A binder for this site on GhoS, the endoribonuclease antitoxin of a type V toxin-antitoxin system in Pseudomonadota, faced a mixed chemical surface. Two helices and the neighboring loops and strand placed charges of both signs beside small side chains and backbone groups. Covering such a surface means making close contact without burying polar groups that have no partner. The binder was a nanobody (VHH) of 119 residues. All structures and binding outcomes described here were computed, and none has been tested experimentally.

Target sequence: MARYTVRIELHSATWDHYKKLYEHMARAGYTDILTSGEGVKYKMPPGEYNIETSQTRDQVLESAKSCAGKVVSKYAVLVTESAGRSWDGLDRV

Starting nanobody sequence: QVQLVESGGGLVQAGGSLRLSCTASGRTIDNYNVAWFRQAPGKEREFLATVNAEYDRTYYMDSVKGRFTISRDKGKNTVYLQMDSLKPEDTAVYYCTALNVLNPDDDYWGQGTQVTVSS

The two are predicted to dock like this:
Amino acid sequence: MARYTVRIELHSATWDHYKKLYEHMARAGYTDILTSGEGVKYKMPPGEYNIETSQTRDQVLESAKSCAGKVVSKYAVLVTESAGRSWDGLDRV
Amino acid sequence: QVQLVESGGGLVQAGGSLRLSCTASGRTIDNYNVAWFRQAPGKEREFLATVNAEYDRTYYMDSVKGRFTISRDKGKNTVYLQMDSLKPEDTAVYYCTALNVLNPDDDYWGQGTQVTVSS
């Protein structure tokens, strides 16, 4: 099992496009939630997603590209295998 | 392909329980991520919970965590949503979905089942 952080930038996109992206990502097993060591949950920035999976980094990339491609024709996807995340300024959920 | 049929919806009093079923035909959905969504009138569709193909790992949105339980019965090609401690705000049409993460164009939606929770 590995933990991935996925960043998706939708080209020429509106807020409604990012709402549709979330739906496709959720179905594919992603969340937009970070949990602190204390169990407090925070919403990730728009276009950023979390998954814990046995899939490879390249399989996660193809999964995320498929989701983005259902929303817009031009996009960028970055997949990082996460050793840890640190954050500030995110809304609690 | 795959056809998904939801059942088990109906009218229930607040605090009550319902179990929804999502039964697949045409092909096994054992290697699919199965999710439940709901949509109340005039609102956007809301993701609720998923059971992933990978080790039947589950995830729940906070609005339903602790009240709803998703589970898979591979022998019946069926996924369940057990809904406990129901509230009037849970009133919606509930949809199941099945997505093959190894072939993302291979995705399916059911027609939905109505759940109505009276106060």

Residues were numbered sequentially along each chain, not by an antibody scheme. Every replacement was made in the nanobody, and each variant was built from and compared with the reference, meaning the best design up to that point. The starting design was the first reference.

## Variant 1: positions 54 and 101

Against the reference, Glu54 to His together with Val101 to Leu was predicted to leave the nanobody a much poorer binder. Glu54, in CDR2, had hydrogen-bonded to target Thr53 and Ser54, while Val101, in CDR3, had rested on target Ala28. The variant yielded no reliable model of the complex. Loss of the carboxylate or crowding by the longer leucine could have been responsible, but the two were not separated. Neither replacement was kept.

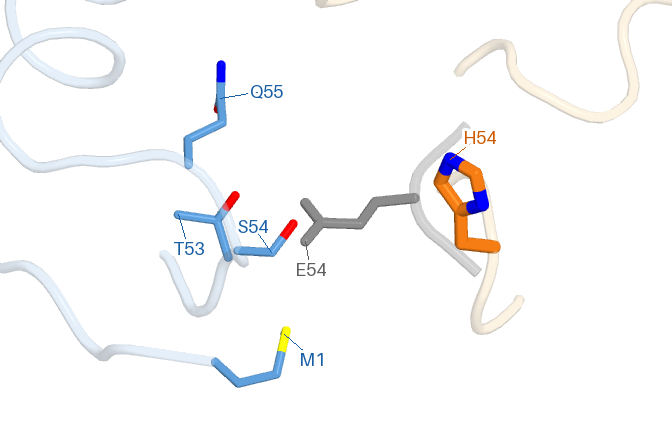
Glu54 to His is shown near target Met1, Thr53, Ser54 and Gln55, with the old side chain gray, the new one orange and target residues blue. Only one of the repeated predictions is pictured each time, with dashes for its possible hydrogen bonds; the discussion ignores those that don't recur across predictions.

## Variant 2: position 97

With Thr97 to Glu, predicted binding moved sharply downward. Thr97, at the base of CDR3, had hydrogen-bonded to target Arg27. Although glutamate can pair with arginine, no dependable binding arrangement emerged. The longer side chain may have lacked room, particularly as nanobody Asp107 already supplied a counter-charge to Arg27. Threonine was retained.

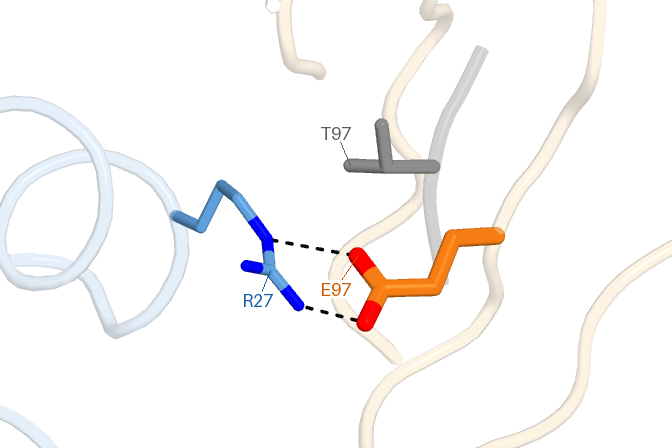
Thr97 to Glu is shown with target Arg27.

## Variant 3: positions 104 and 108

After Pro104 to Leu and Tyr108 to His, both in CDR3, the complex was expected to form more readily. Pro104 had lain against target Ser66, whereas leucine reached target Ala28 and Ser63. Tyr108 had only grazed target Arg27, and histidine made no persistent contact. Elsewhere, nanobody Met61 gained contact with target Tyr22 and nanobody Asp105 formed a salt bridge with target Lys70, while nanobody Asn33 lost its hydrogen bond to the target's Ala28 backbone.

Leucine plausibly suited a surface of small side chains, but neither replacement was tested alone, so the gain belonged to the pair. Both entered the new reference.

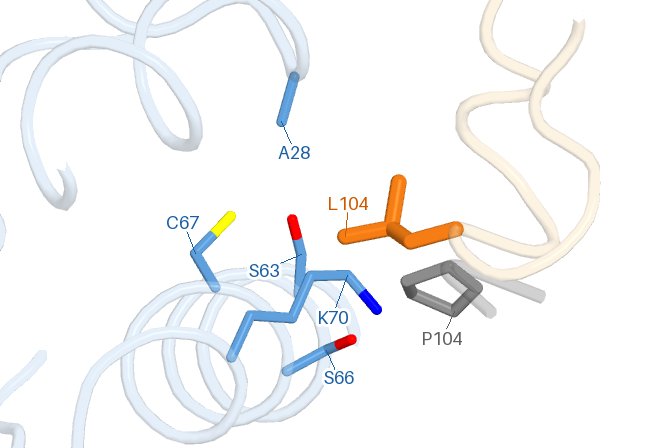
Pro104 to Leu is shown with target Ala28, Ser63, Ser66, Cys67 and Lys70.

## Variant 4: position 50

In the Thr50 to Leu variant, modeled recognition of the target was poorer than in the reference. Thr50, in CDR2, had made only marginal contact with target Ala26, and leucine extended to target Arg27. The added contact brought no benefit, perhaps because extra bulk intruded on an arginine that other nanobody residues already surrounded. The reference was unchanged.

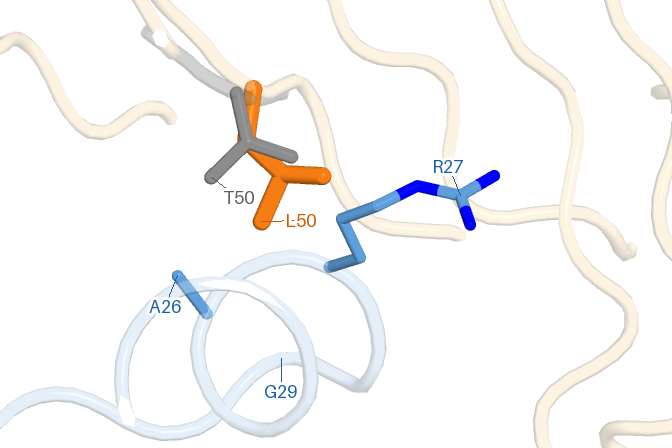
Thr50 to Leu is shown with target Ala26, Arg27 and Gly29.

## Variant 5: position 50

In simulations of the complex, the Thr50 to Lys variant was predicted to bind far less favorably than the reference. The light contact with target Ala26 gave way to an uncertain binding arrangement. Together with the leucine result, this suggested limited room at position 50, and a positive charge near target Arg27 may have added a further penalty. Threonine again stayed.

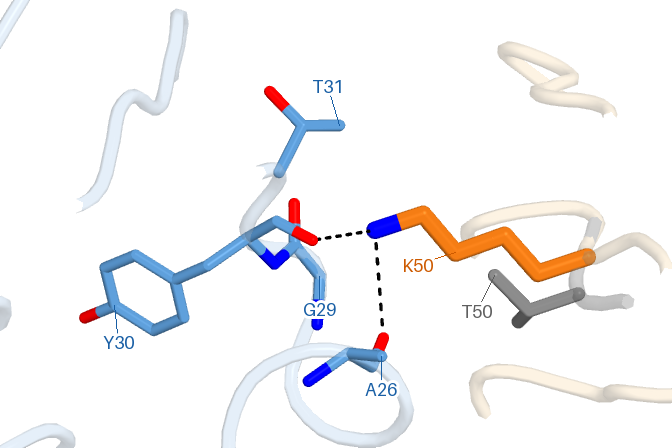
Thr50 to Lys is shown with target Ala26, Gly29, Tyr30 and Thr31.

## Variant 6: position 59

Tyr59 to Asn was predicted to make the nanobody a better binder than the reference. This CDR2 tyrosine had hydrogen-bonded to target Tyr22 and Asp32 and packed against target Tyr22 and Thr31. Asparagine merely brushed target Ala26, Tyr30 and Thr31, while nanobody Leu102 gained contact with target Gln55. The local contacts did not explain the improvement, although removing the ring may have let the nanobody settle differently. The variant became the reference.

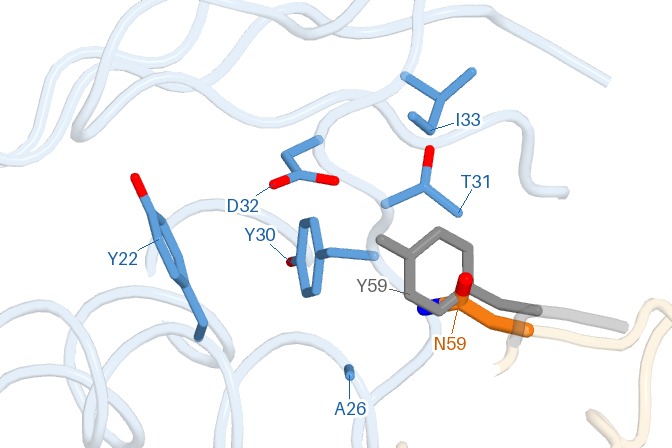
Tyr59 to Asn is shown with target Tyr22, Ala26, Tyr30, Thr31, Asp32 and Ile33.

## Variant 7: position 53

For Ala53 to Trp, the direction of predicted binding was downward. Neither side chain at this CDR2 position touched the target consistently. However, the adjacent Glu54 lost its hydrogen bonds to target Thr53 and the backbone of target Ser54, along with its packing on Thr53. Nanobody Asn33, Thr50 and Asn59 gained contacts with target Arg27, Ala26 and Tyr30, respectively, evidently without compensating. The large indole probably acted indirectly by shifting the loop, and it was not adopted.

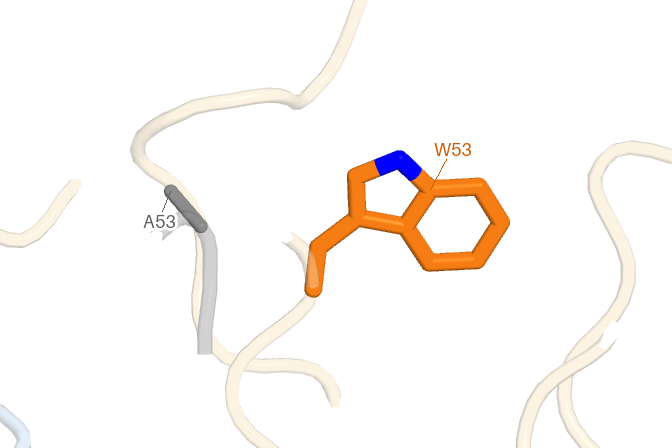
Ala53 to Trp is shown, with no target residue close enough to be drawn.

## Variant 8: positions 55 and 97

With Tyr55 to Leu and Thr97 to Trp combined, the complex was expected to form much less readily. Tyr55, in CDR2, had lain against target Met1, and Thr97 had hydrogen-bonded to target Arg27. No trustworthy placement was obtained for the variant. Tryptophan removed the threonine hydroxyl and added considerable bulk, while leucine removed an aromatic ring, and this variant alone could not apportion the effect. The reference stood.

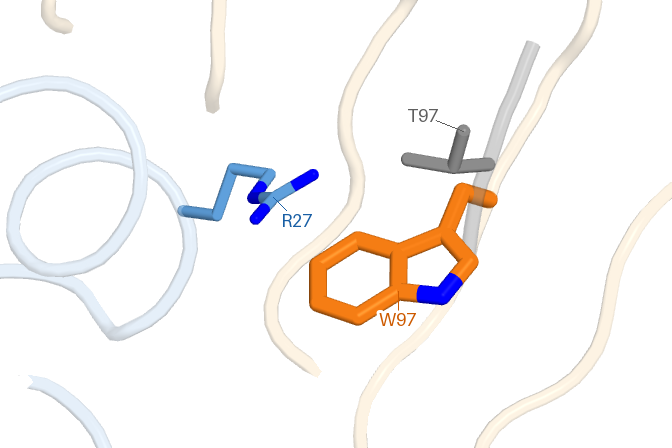
Thr97 to Trp is shown with target Arg27.

## Variant 9: position 107

In the Asp107 to Glu variant, computed recognition of the target was far poorer than in the reference. Both acids at this CDR3 position formed a salt bridge with target Arg27, but the variant lost the bridge between nanobody Asp105 and target Lys70. Accommodating the extra methylene may have displaced the nearby stretch of loop, so that preserving the charge was not enough. Aspartate was kept.

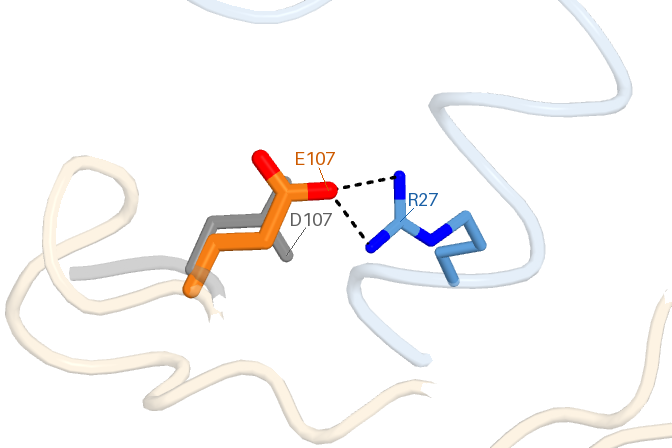
Asp107 to Glu is shown with target Arg27.

## Variant 10: position 33

In simulations, the Asn33 to Ser variant was predicted to bind less favorably than the reference. Both residues at this CDR1 position hydrogen-bonded to the backbone of target Arg27. The losses lay elsewhere, in the hydrogen bond from nanobody Arg57 to the backbone of target Glu52 and in the packing of nanobody Leu104 on target Ser66. The shorter serine may have maintained its bond only through a small shift of the whole nanobody. Asparagine remained.

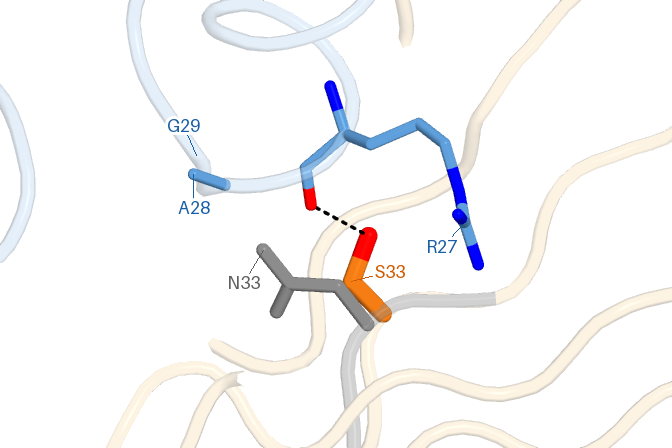
Asn33 to Ser is shown with target Arg27, Ala28 and Gly29.

## Variant 11: position 104

Against the reference, Leu104 to Phe was predicted to give a much poorer binder. Leucine had covered target Ala28, Ser63 and Ser66. Phenylalanine kept the serine contacts and added a backbone hydrogen bond to target Lys70, but no longer reached Ala28. Other CDR3 contacts also disappeared: Val101 with target Ala28, Leu102 with target Gln55 and Asp105 with target Lys70. Nanobody Asn33 regained its bond to the target's Ala28 backbone, yet the rigid ring appeared to lever much of CDR3 out of place. Leucine was retained.

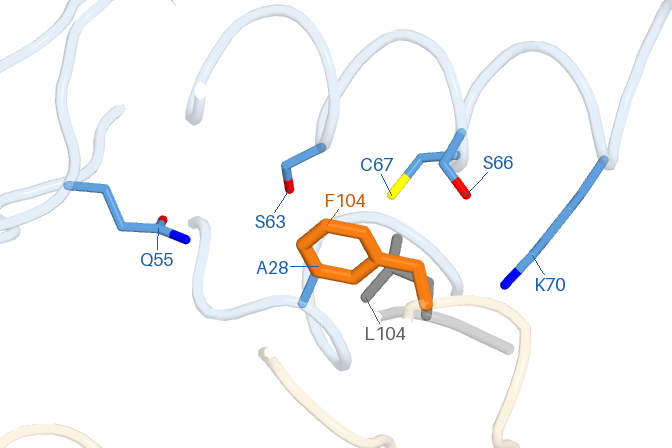
Leu104 to Phe is shown with target Ala28, Gln55, Ser63, Ser66, Cys67 and Lys70.

## Variant 12: position 99

Leu99 to Pro sent predicted binding steeply downward. Leu99, in CDR3, had packed against target Arg27 and Ala28, and the variant could not be placed reliably on the target. Proline offers less nonpolar reach, lacks a backbone NH and restricts the chain, any of which could have disrupted this contact. The replacement was discarded.

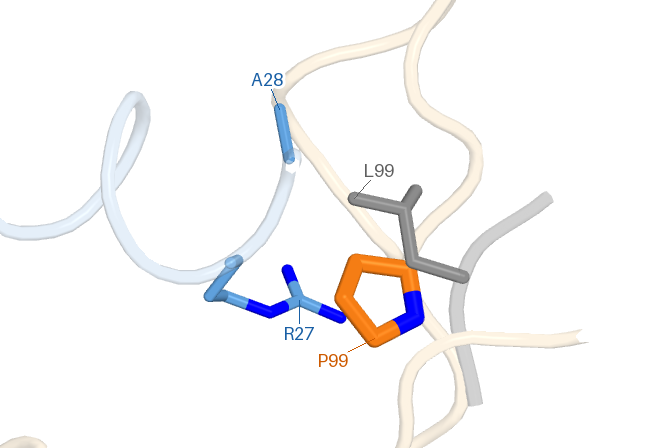
Leu99 to Pro is shown with target Arg27 and Ala28, with the variant laid onto the earlier design's pose.

## Variant 13: position 55

With Tyr55 to Leu alone, the complex was expected to form more readily. Leucine preserved the contact with target Met1, and nanobody Glu54 now packed against that residue too. An aliphatic side chain suits methionine, and its smaller size may have let CDR2 approach more closely. Because this variant was built on the same reference as variant 8, it also implicated Thr97 to Trp in that earlier loss. Leu55 was carried into the new reference.

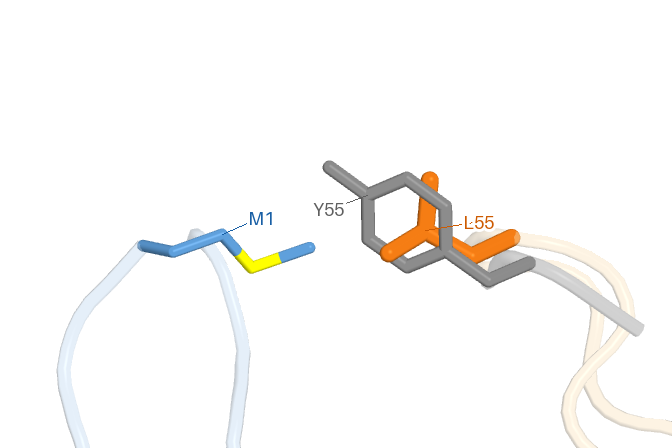
Tyr55 to Leu is shown with target Met1.

## Variant 14: position 52

In the Asn52 to Ile variant, modeled recognition was far poorer than in the reference. Asn52, in CDR2, had only skimmed target Ala26 and Gly29, whereas isoleucine pressed against Gly29. Nanobody Asn33 gained a bond to the target's Ala28 backbone, but nanobody Asn59 lost a hydrogen bond that it made with target Tyr22 in the reference. A branched, nonpolar group may have fitted poorly against the exposed backbone at glycine, although the contacts did not fully explain so large a decline. Asparagine was kept.

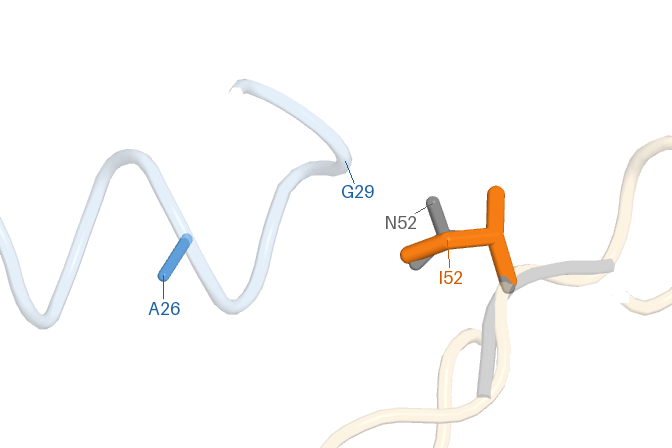
Asn52 to Ile is shown with target Ala26 and Gly29.

## Variant 15: position 101

In simulations, the Val101 to Pro variant was predicted to bind more favorably than the reference. Valine had packed on target Ala28, while proline made only glancing contact with target Ala28, Gln55 and Ser63. Nanobody Asn33 gained the hydrogen bond to the target's Ala28 backbone, but that bond had also appeared in poorer variants and was an insufficient explanation. Proline may instead have held CDR3 in a shape suited to the site. The variant became the reference.

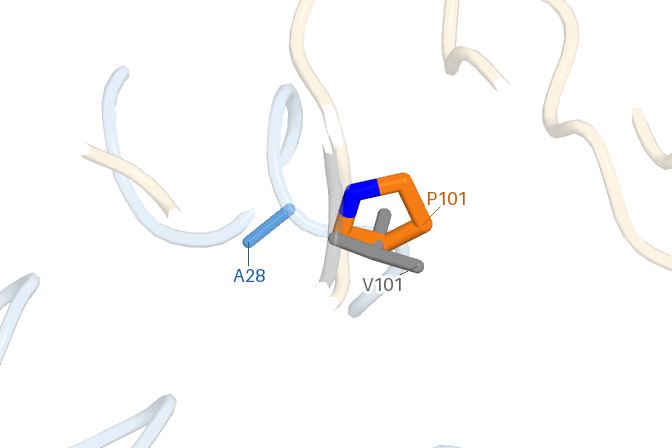
Val101 to Pro is shown with target Ala28.

## Variant 16: position 99

Against the reference, Leu99 to Asp was predicted to leave the nanobody a much poorer binder. The leucine had packed on target Arg27 and Ala28, and the aspartate variant gave no convincing complex despite its charge being opposite to that of arginine. Taken with the proline result, this suggested a need for nonpolar coverage of Ala28 and the arginine's hydrocarbon stem. Leucine was retained.

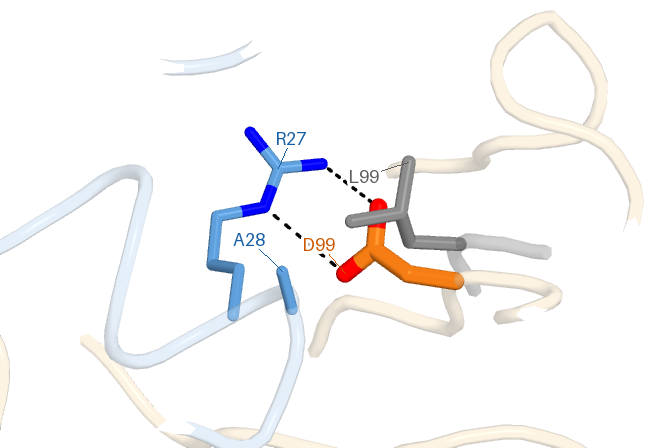
Leu99 to Asp is shown with target Arg27 and Ala28.

## Final design and preferences of the site

The best design overall was variant 15, which carried Tyr55 to Leu, Tyr59 to Asn, Val101 to Pro, Pro104 to Leu and Tyr108 to His. It was predicted to bind far better than the starting design, and its interface was modeled with confidence.

Final nanobody sequence: QVQLVESGGGLVQAGGSLRLSCTASGRTIDNYNVAWFRQAPGKEREFLATVNAELDRTNYMDSVKGRFTISRDKGKNTVYLQMDSLKPEDTAVYYCTALNPLNLDDDHWGQGTQVTVSS

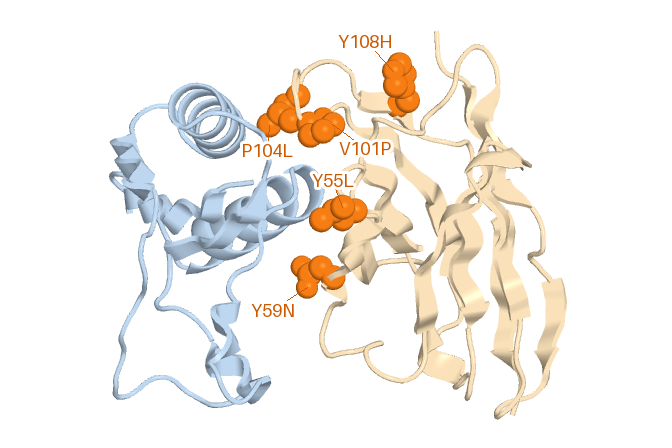
The whole final complex is shown with the target pale blue, the nanobody pale orange and the side chains that differ from the start as orange spheres.

The predictions favored a close fit around target Arg27 and Ala28. On the nanobody, this called for a small hydroxyl residue at 97, a short acid at 107, leucine at 99 and asparagine at 33 to bond with the target backbone. Framework Phe37 and Phe47 also packed against Arg27, although they were never varied. Toward the target's second helix, the preferred CDR3 had proline at 101 and leucine rather than an aromatic ring at 104, with Asp105 paired to target Lys70 and Leu102 against target Gln55.

In CDR2, the models favored leucine at 55 against target Met1 and the compact, polar asparagine at 59 near target Tyr22. Nanobody Glu54 bonded to target Thr53 and Ser54, and nanobody Arg57 paired with target Glu52, though neither was tested in isolation.

The predictions argued against added bulk at nanobody positions 50, 53 and 97, a branched nonpolar residue at 52, proline or aspartate at 99, a shorter side chain at 33 and a longer acid at 107. New acids aimed at target Arg27 were also disfavored. Overall, side chains that fitted the available space and preserved neighboring interactions fared better than those that simply offered more surface or a complementary charge.